# Nanobody design against an acetolactate synthase regulatory domain

The target was the acetolactate synthase 3 regulatory subunit domain protein from Robiginitomaculum sp.

Target sequence: MNTQTLHIEFEPAEGAVLRLIGLVERRGYDVCSIHLPPSSDGSMSLDLGVMARDVGRDIGVLRRQIHRLVGVRRVLGGMDNKDKRAGGQNGEA

Starting nanobody, numbered sequentially along the chain: QVQLVETGGGLVQAGGSLRLSCAASGNRGIIRVAGWFRQAPGKQRELVAAINSSGIAAYADSVKGRFTISRDNTKGSVYLQMNSLKPEDTAVYYCAADFTPYVDGDGHYWGRGTQVTVSS

Predicted complex (target, then binder):
């Protein structure tokens, strides 16, 4: 299983967690794990393990779609096609 | 018209169990993502448990190991089994669900709630 983890930080709103899970599934990802850390500072977090249903799907597109939702502050994680190439890089500095 | 109806609430002694049920009335398709929420007096409504279309579930830390969310796709129902109940679990419990086909806007339907009271 090629599971990728997304970390989403967002402003509290009723139903936001269900809306976020629903969006991810609507966009062609299976959600295979969900973690709900406790609310502590007026912001909420959601950790999703996701797996693309189709070959070649770019999780960076999904992150951008999530980030456009009202109240979403950060979307982190996953390895898009650009990051996958960079992840094997032996760069010179 | 879709209505979510919660049943199974009531008064129970600490350490006891209750099973909440949530069913959709009307001809509204298939439940996709669903959750149970609760609201104690003077507090905000908080997510207790969520379940996705394939049965993957998540729980608030305060209920892990004691509560189990489940679904029956044939009946279009969602359940919350609540074991080892504590007085802190006293609240109005609400079911919320999203349906296929996707509905725009806030995207979720809510029930009216069912009272759960856990006595010492």
């Amino acid at each position: 299983m090629n599971t990728q983890t997304l970390h989403i930080e967002f402003e509290p709103a009723e139903g936001a967690v269900l809306r976020l899970i629903g969006l991810v599934e609507r966009r062609g990802y299976d959600v295979c794990s969900i973690h709900l850390p406790p609310s502590s500072d007026g912001s909420m977090s959601l950790d999703l393990g996701v797996m693309a249903r189709d070959v070649g799907r770019d999780i960076g597109v999904l992150r951008r779609q999530i980030h456009r939702l009202v109240g979403v502050r950060r979307v982190l994680g996953g390895m898009d096609n650009k990051d996958k190439r960079a992840g094997g890089q032996n760069g010179e500095a | 018209q879709v209505q979510l109806v919660e049943t199974g609430g009531g008064l129970v002694q600490a350490g006891g169990s209750l099973r909440l049920s949530c069913a959709a009335s009307g001809n509204r398709g298939i439940i996709r993502v669903a959750g149970w929420f609760r609201q104690a007096p003077g507090k905000q409504r908080e997510l207790v448990a969520a379940i996705n279309s394939s049965g993957i579930a998540a729980y608030a830390d305060s209920v892990k190991g004691r509560f189990t969310i489940s679904r029956d796709n044939t009946k279009g129902s969602v359940y919350l089994q609540m074991n080892s109940l504590k007085p802190e679990d006293t609240a109005v419990y609400y079911c919320a669900a999203d349906f296929t086909p996707y509905v725009d806007g806030d995207g979720h339907y809510w029930g009216r709630g069912t009272q759960v009271t856990v006595s010492s």

All structures and binding outcomes here were computed predictions, and none came from an assay.

## 1. D106→T

The D106→T variant was predicted to bind about as well as the starting design, which remained the incumbent. Aspartate and threonine at this CDR3 position both only grazed the target's R19, so the charge apparently contributed little. Binder H108 gained a hydrogen bond to the backbone of target G15, without evident benefit.

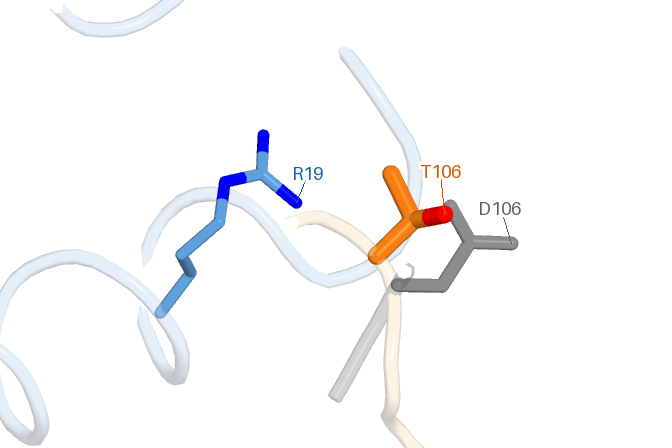
D106→T near target R19, with the old side chain gray, the new one orange and target residues blue. Throughout, dashed lines are the polar contacts of just the one model drawn; the description keeps to bonds found in a majority of the models.

## 2. N52→S

Carrying N52→S, the modelled complex appeared more stable, and this variant became the incumbent. In CDR2, asparagine had hydrogen-bonded to the target's helical E25 and the backbone of strand residue V31. Serine only brushed E25, V31 and I34, but binder S53 added a backbone hydrogen bond to E25. The smaller side chain probably let the loop settle against the glutamate.

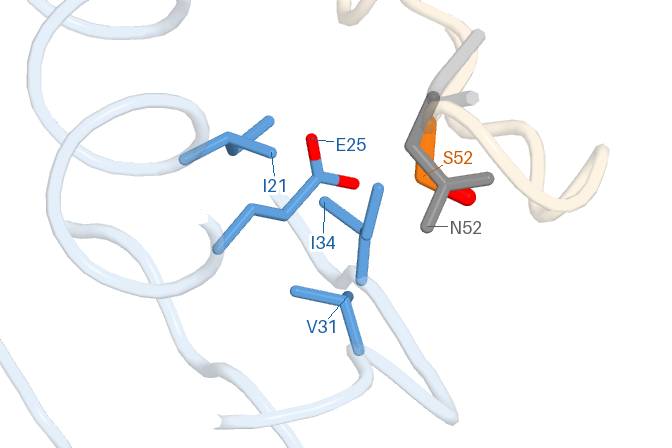
N52→S beside target I21, E25, V31 and I34.

## 3. I56→W + A57→I

With I56→W + A57→I, the predicted interaction was far weaker than the incumbent's. In CDR2, I56 had rested against the target's C32, S33 and I34, while A57 just reached I34. The variant could not be placed reliably. Added bulk may have crowded the strand, but neither replacement could be blamed individually.

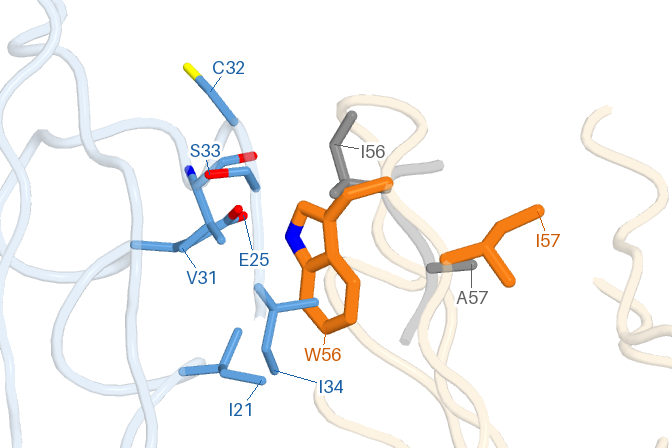
I56→W + A57→I by the target strand from V31 to I34.

## 4. S53→T

S53→T in CDR2 had a neutral influence on predicted binding and was not retained. Threonine preserved the hydroxyl group and both hydrogen bonds to target E25, one of them from the binder's backbone. There seemed to be room for the extra methyl group.

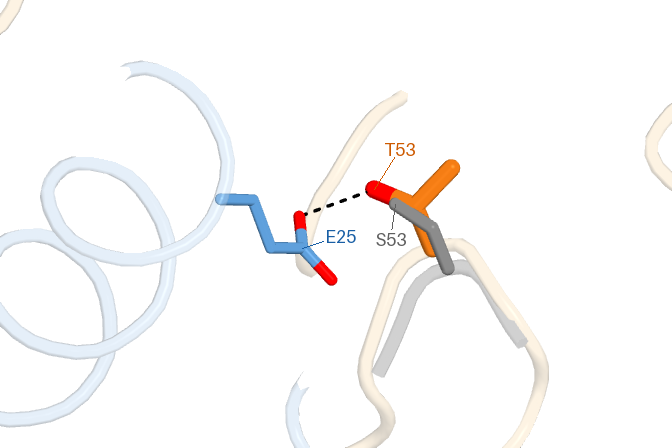
S53→T next to target E25.

## 5. S52→R + D106→N

Against the incumbent, S52→R + D106→N likely lost on predicted binding by a wide margin. S52 had sat lightly against target E25, V31 and I34, and in this incumbent D106 formed a salt bridge with target R19. No dependable pose emerged. Arginine may have been too long for the space between helix and strand, although asparagine also removed the bridging charge.

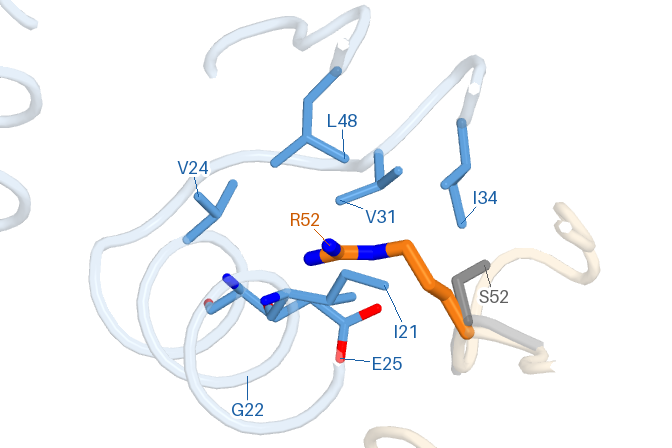
S52→R near target I21, E25, V31 and I34, with the variant laid onto the earlier design's pose.

## 6. D98→Y

The predicted consequence of D98→Y was preserved binding, and the incumbent stayed. This CDR3 replacement exchanged a salt bridge to the target's R26 for tyrosine packing against L18 and R19 on the same helix. The new surface contact may have offset the lost charge pair.

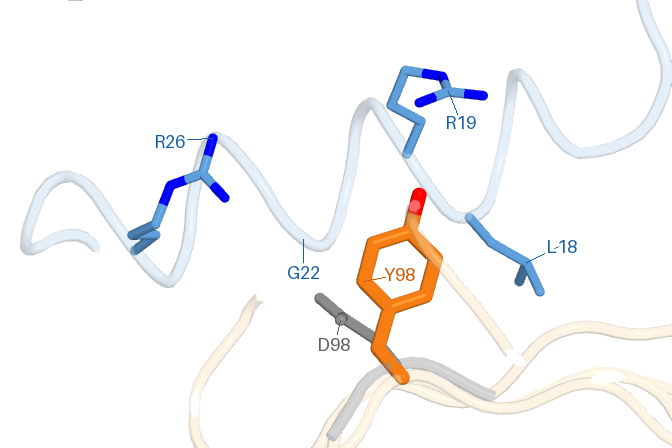
D98→Y alongside target L18, R19, G22 and R26.

## 7. D106→Q

The D106→Q variant was expected to bind about as well as the incumbent and was set aside. Neutral glutamine gave up the salt bridge to target R19 and found no lasting partner. The bridge therefore seemed dispensable, which also pointed to arginine 52 as the likelier problem in round 5.

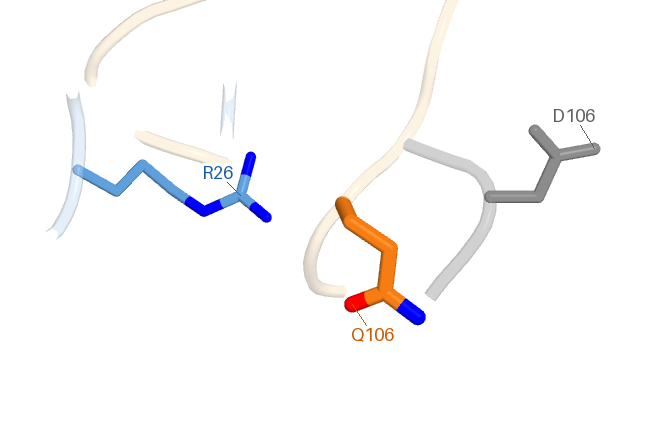
D106→Q with target R26, the old binder laid onto the new pose.

## 8. D106→P

Carrying D106→P, the computed complex appeared as stable as the incumbent's, so the aspartate stayed. Proline likewise lost the bridge to target R19 and made no persistent contact. Since proline also restricts the backbone, this part of CDR3 looked permissive in both shape and charge.

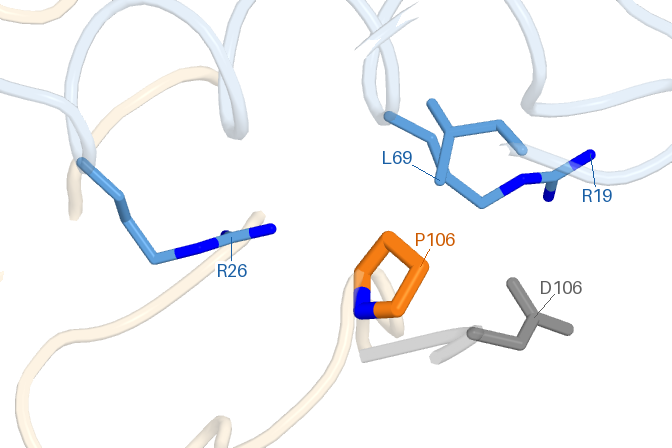
D106→P with target R19, R26 and L69, the old binder laid onto the new pose.

## 9. S53→R + I56→L

With S53→R + I56→L, the binder's predicted interaction was weaker than the incumbent's. Arginine kept the backbone hydrogen bond to target E25 but lost the side-chain one, and came close to the target's own R53. Leucine covered target C32 to I34, as isoleucine had, and added V31. Elsewhere, binder W110 gained contact with target G15, and binder Y102 left target R26. The lost bond and charge repulsion were plausible causes, though neither replacement was tested alone.

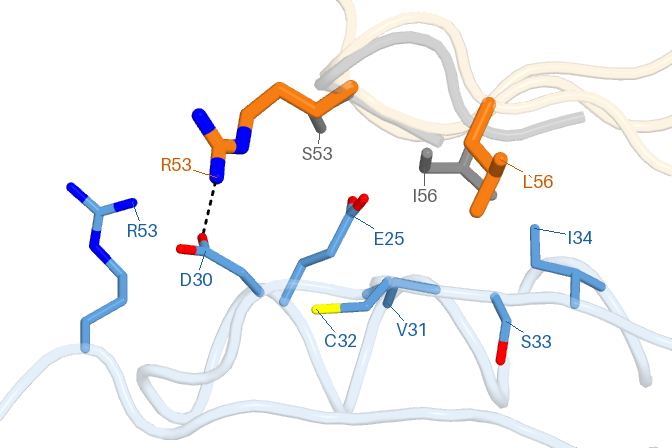
S53→R + I56→L near target E25, D30 to I34, and R53.

## 10. A58→Q

A58→Q at the end of CDR2 strongly disfavored predicted binding and was dropped. Both alanine and glutamine lay against the target's I34, so the contacts did not explain the loss. A longer, polar side chain may fit poorly against this hydrophobic spot.

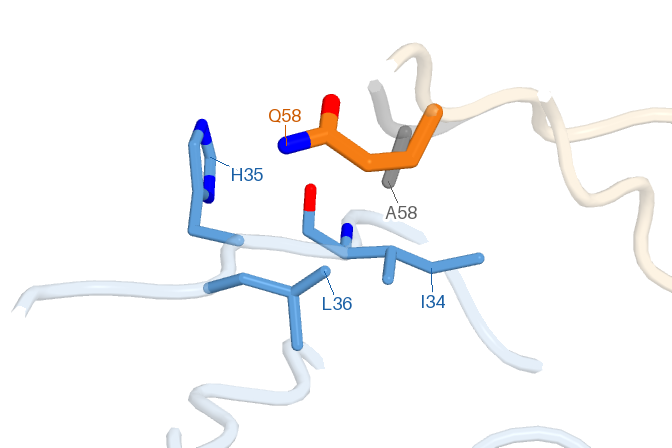
A58→Q beside target I34, H35 and L36.

## 11. S54→N + A58→G

Against the incumbent, S54→N + A58→G likely won on predicted binding, and both replacements were carried forward. In CDR2, S54 had only skimmed target V31, whereas asparagine hydrogen-bonded to its backbone. Glycine traded alanine's packing against target I34 for light contact with I34 and L36. Binder I56 now reached target V31 too, while binder Y102 lost contact with target R26. The loop may have seated better along the strand, but the credit could not be divided between the replacements.

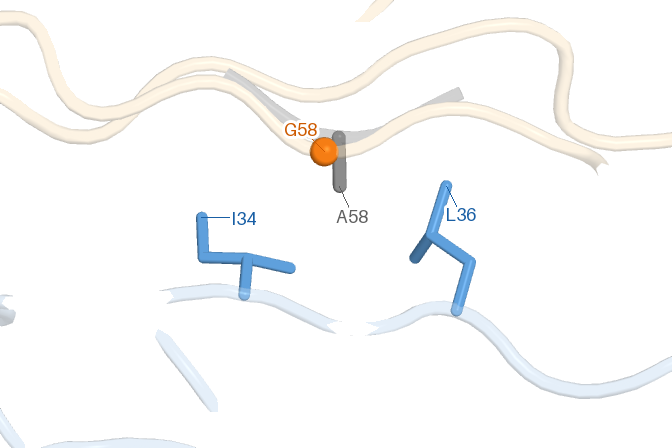
A58→G beside target I34 and L36.

## 12. S53→T + I56→V

The predicted consequence of S53→T + I56→V was preserved binding, leaving the new incumbent in place. Threonine again kept both hydrogen bonds to target E25, and valine covered the same V31 to I34 stretch as isoleucine. Each replacement apparently conserved the chemistry that mattered.

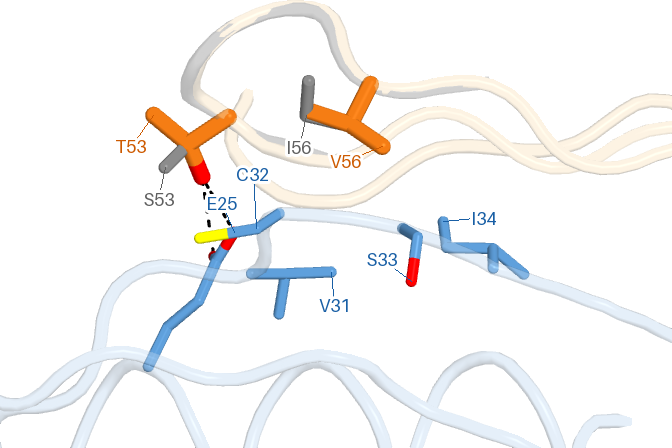
S53→T + I56→V against target E25 and V31 to I34.

## 13. D98→Y + D106→P

The D98→Y + D106→P variant was modelled to bind about as well as the incumbent and was not kept. By now D98 only brushed target L18, G22 and R26, and tyrosine again leaned on L18 and R19. Neither residue at binder position 106 held a contact. Two individually neutral replacements thus stayed neutral together.

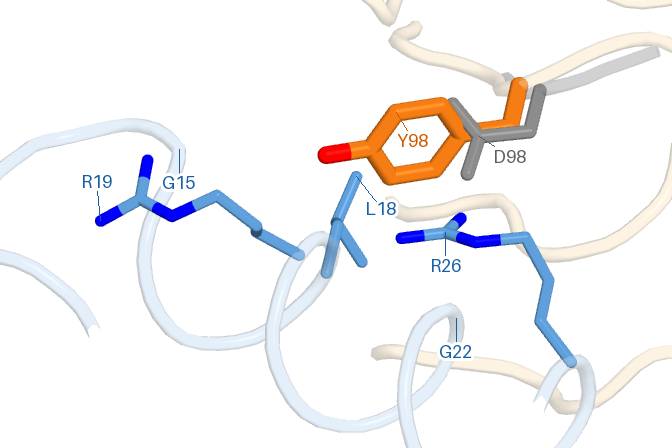
D98→Y near target G15, L18, R19, G22 and R26.

## 14. D104→G + H108→V

Carrying D104→G + H108→V, the predicted complex appeared as stable as the incumbent's, and neither CDR3 replacement was adopted. Position 104 had no consistent target contact before or after. H108 had lain against target G15 and L18, and valine kept only L18, while binder Y102 regained target R26. A small hydrophobic side chain seemed sufficient at 108.

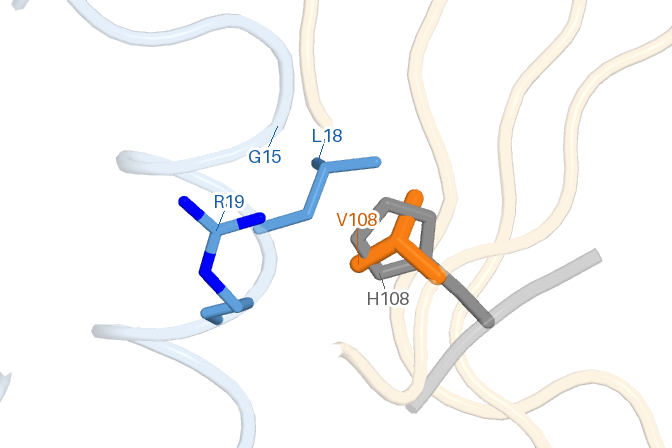
H108→V by target G15, L18 and R19.

## 15. S52→Y

With S52→Y, the computed interaction was weaker than the incumbent's. Serine had nestled against target V31, whereas tyrosine spread over I21, E25, D30 and V31 and hydrogen-bonded to D30. Binder R32 gained a salt bridge to target E25, and binder F37 reached target G15. However, binder S53 lost both hydrogen bonds to E25, and I56 lost V31. The ring probably displaced the loop, costing more than the new contacts returned.

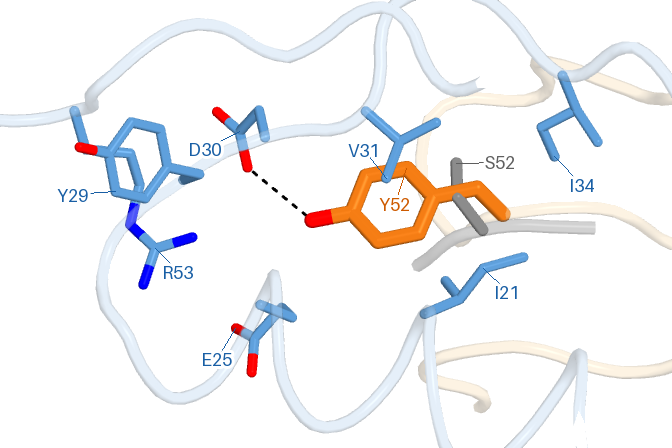
S52→Y among target I21, E25, D30, V31 and I34.

## 16. I56→V + H108→V

I56→V + H108→V had a neutral influence on predicted binding, and the incumbent held. Valine 56 preserved contact with target V31 to I34. Position 108 shifted from target G15 and L18 to L18 and R19, while binder W110 picked up G15. The same surface remained largely covered, which may explain the tie.

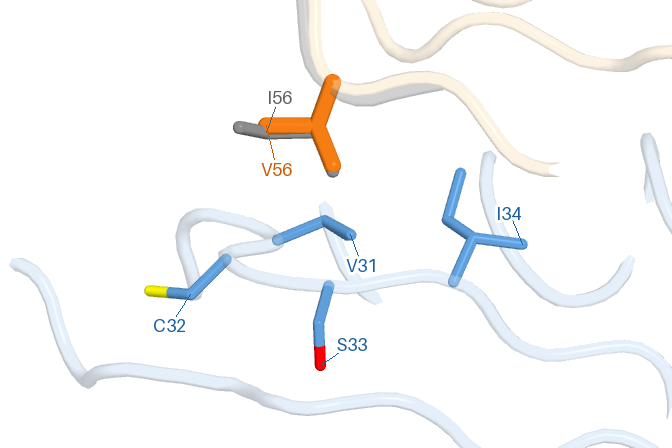
I56→V against target V31, C32, S33 and I34.

## 17. S52→H

Against the incumbent, S52→H likely lost on predicted binding, and heavily. Histidine kept serine's contact with target V31 and added packing and a hydrogen bond to E25. As with tyrosine, though, binder S53 lost both bonds to E25 and I56 lost V31, again suggesting a displaced loop. The contacts did not reveal why the smaller ring fared worse.

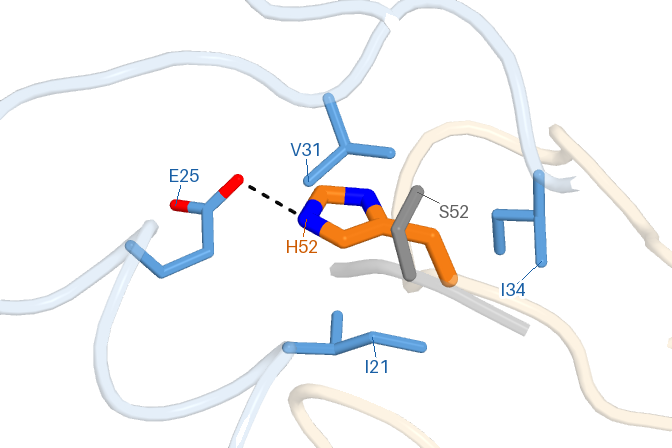
S52→H beside target I21, E25, V31 and I34.

## What the predictions favored

The best design was the incumbent from round 11, carrying N52→S + S54→N + A58→G. It was predicted to bind far better than the start, with a confidently modelled interface.

Final sequence: QVQLVETGGGLVQAGGSLRLSCAASGNRGIIRVAGWFRQAPGKQRELVAAISSNGIAGYADSVKGRFTISRDNTKGSVYLQMNSLKPEDTAVYYCAADFTPYVDGDGHYWGRGTQVTVSS

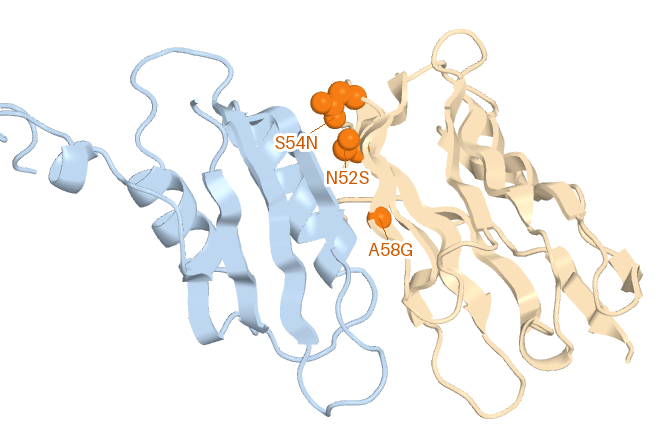
The final complex, with the target pale blue, the binder pale orange and side chains differing from the start as orange spheres.

The predicted interface rested partly on binder residues that were never varied. Hydrophobic V33, F37 and L47 covered the target's V17, L18, I21 and L36, while R45 formed a salt bridge with target E14 and W110 lay against it.

In CDR2, the predictions favored a small serine at 52, and serine or threonine at 53 to hydrogen-bond with target E25. They suited isoleucine or valine at 56 along the target strand, and favored the pairing of asparagine 54, bonded to the backbone of target V31, with glycine 58. CDR3 was more forgiving: histidine or valine at 108 served against target L18, and no single aspartate at 98, 104 or 106 seemed necessary.

The predictions argued against bulky residues at 52 and glutamine at 58. Less certainly, since these came in pairs, they discouraged arginine at 53 and added bulk at 56 and 57. Above all, they disfavored changes that broke position 53's hold on target E25, even when new contacts formed.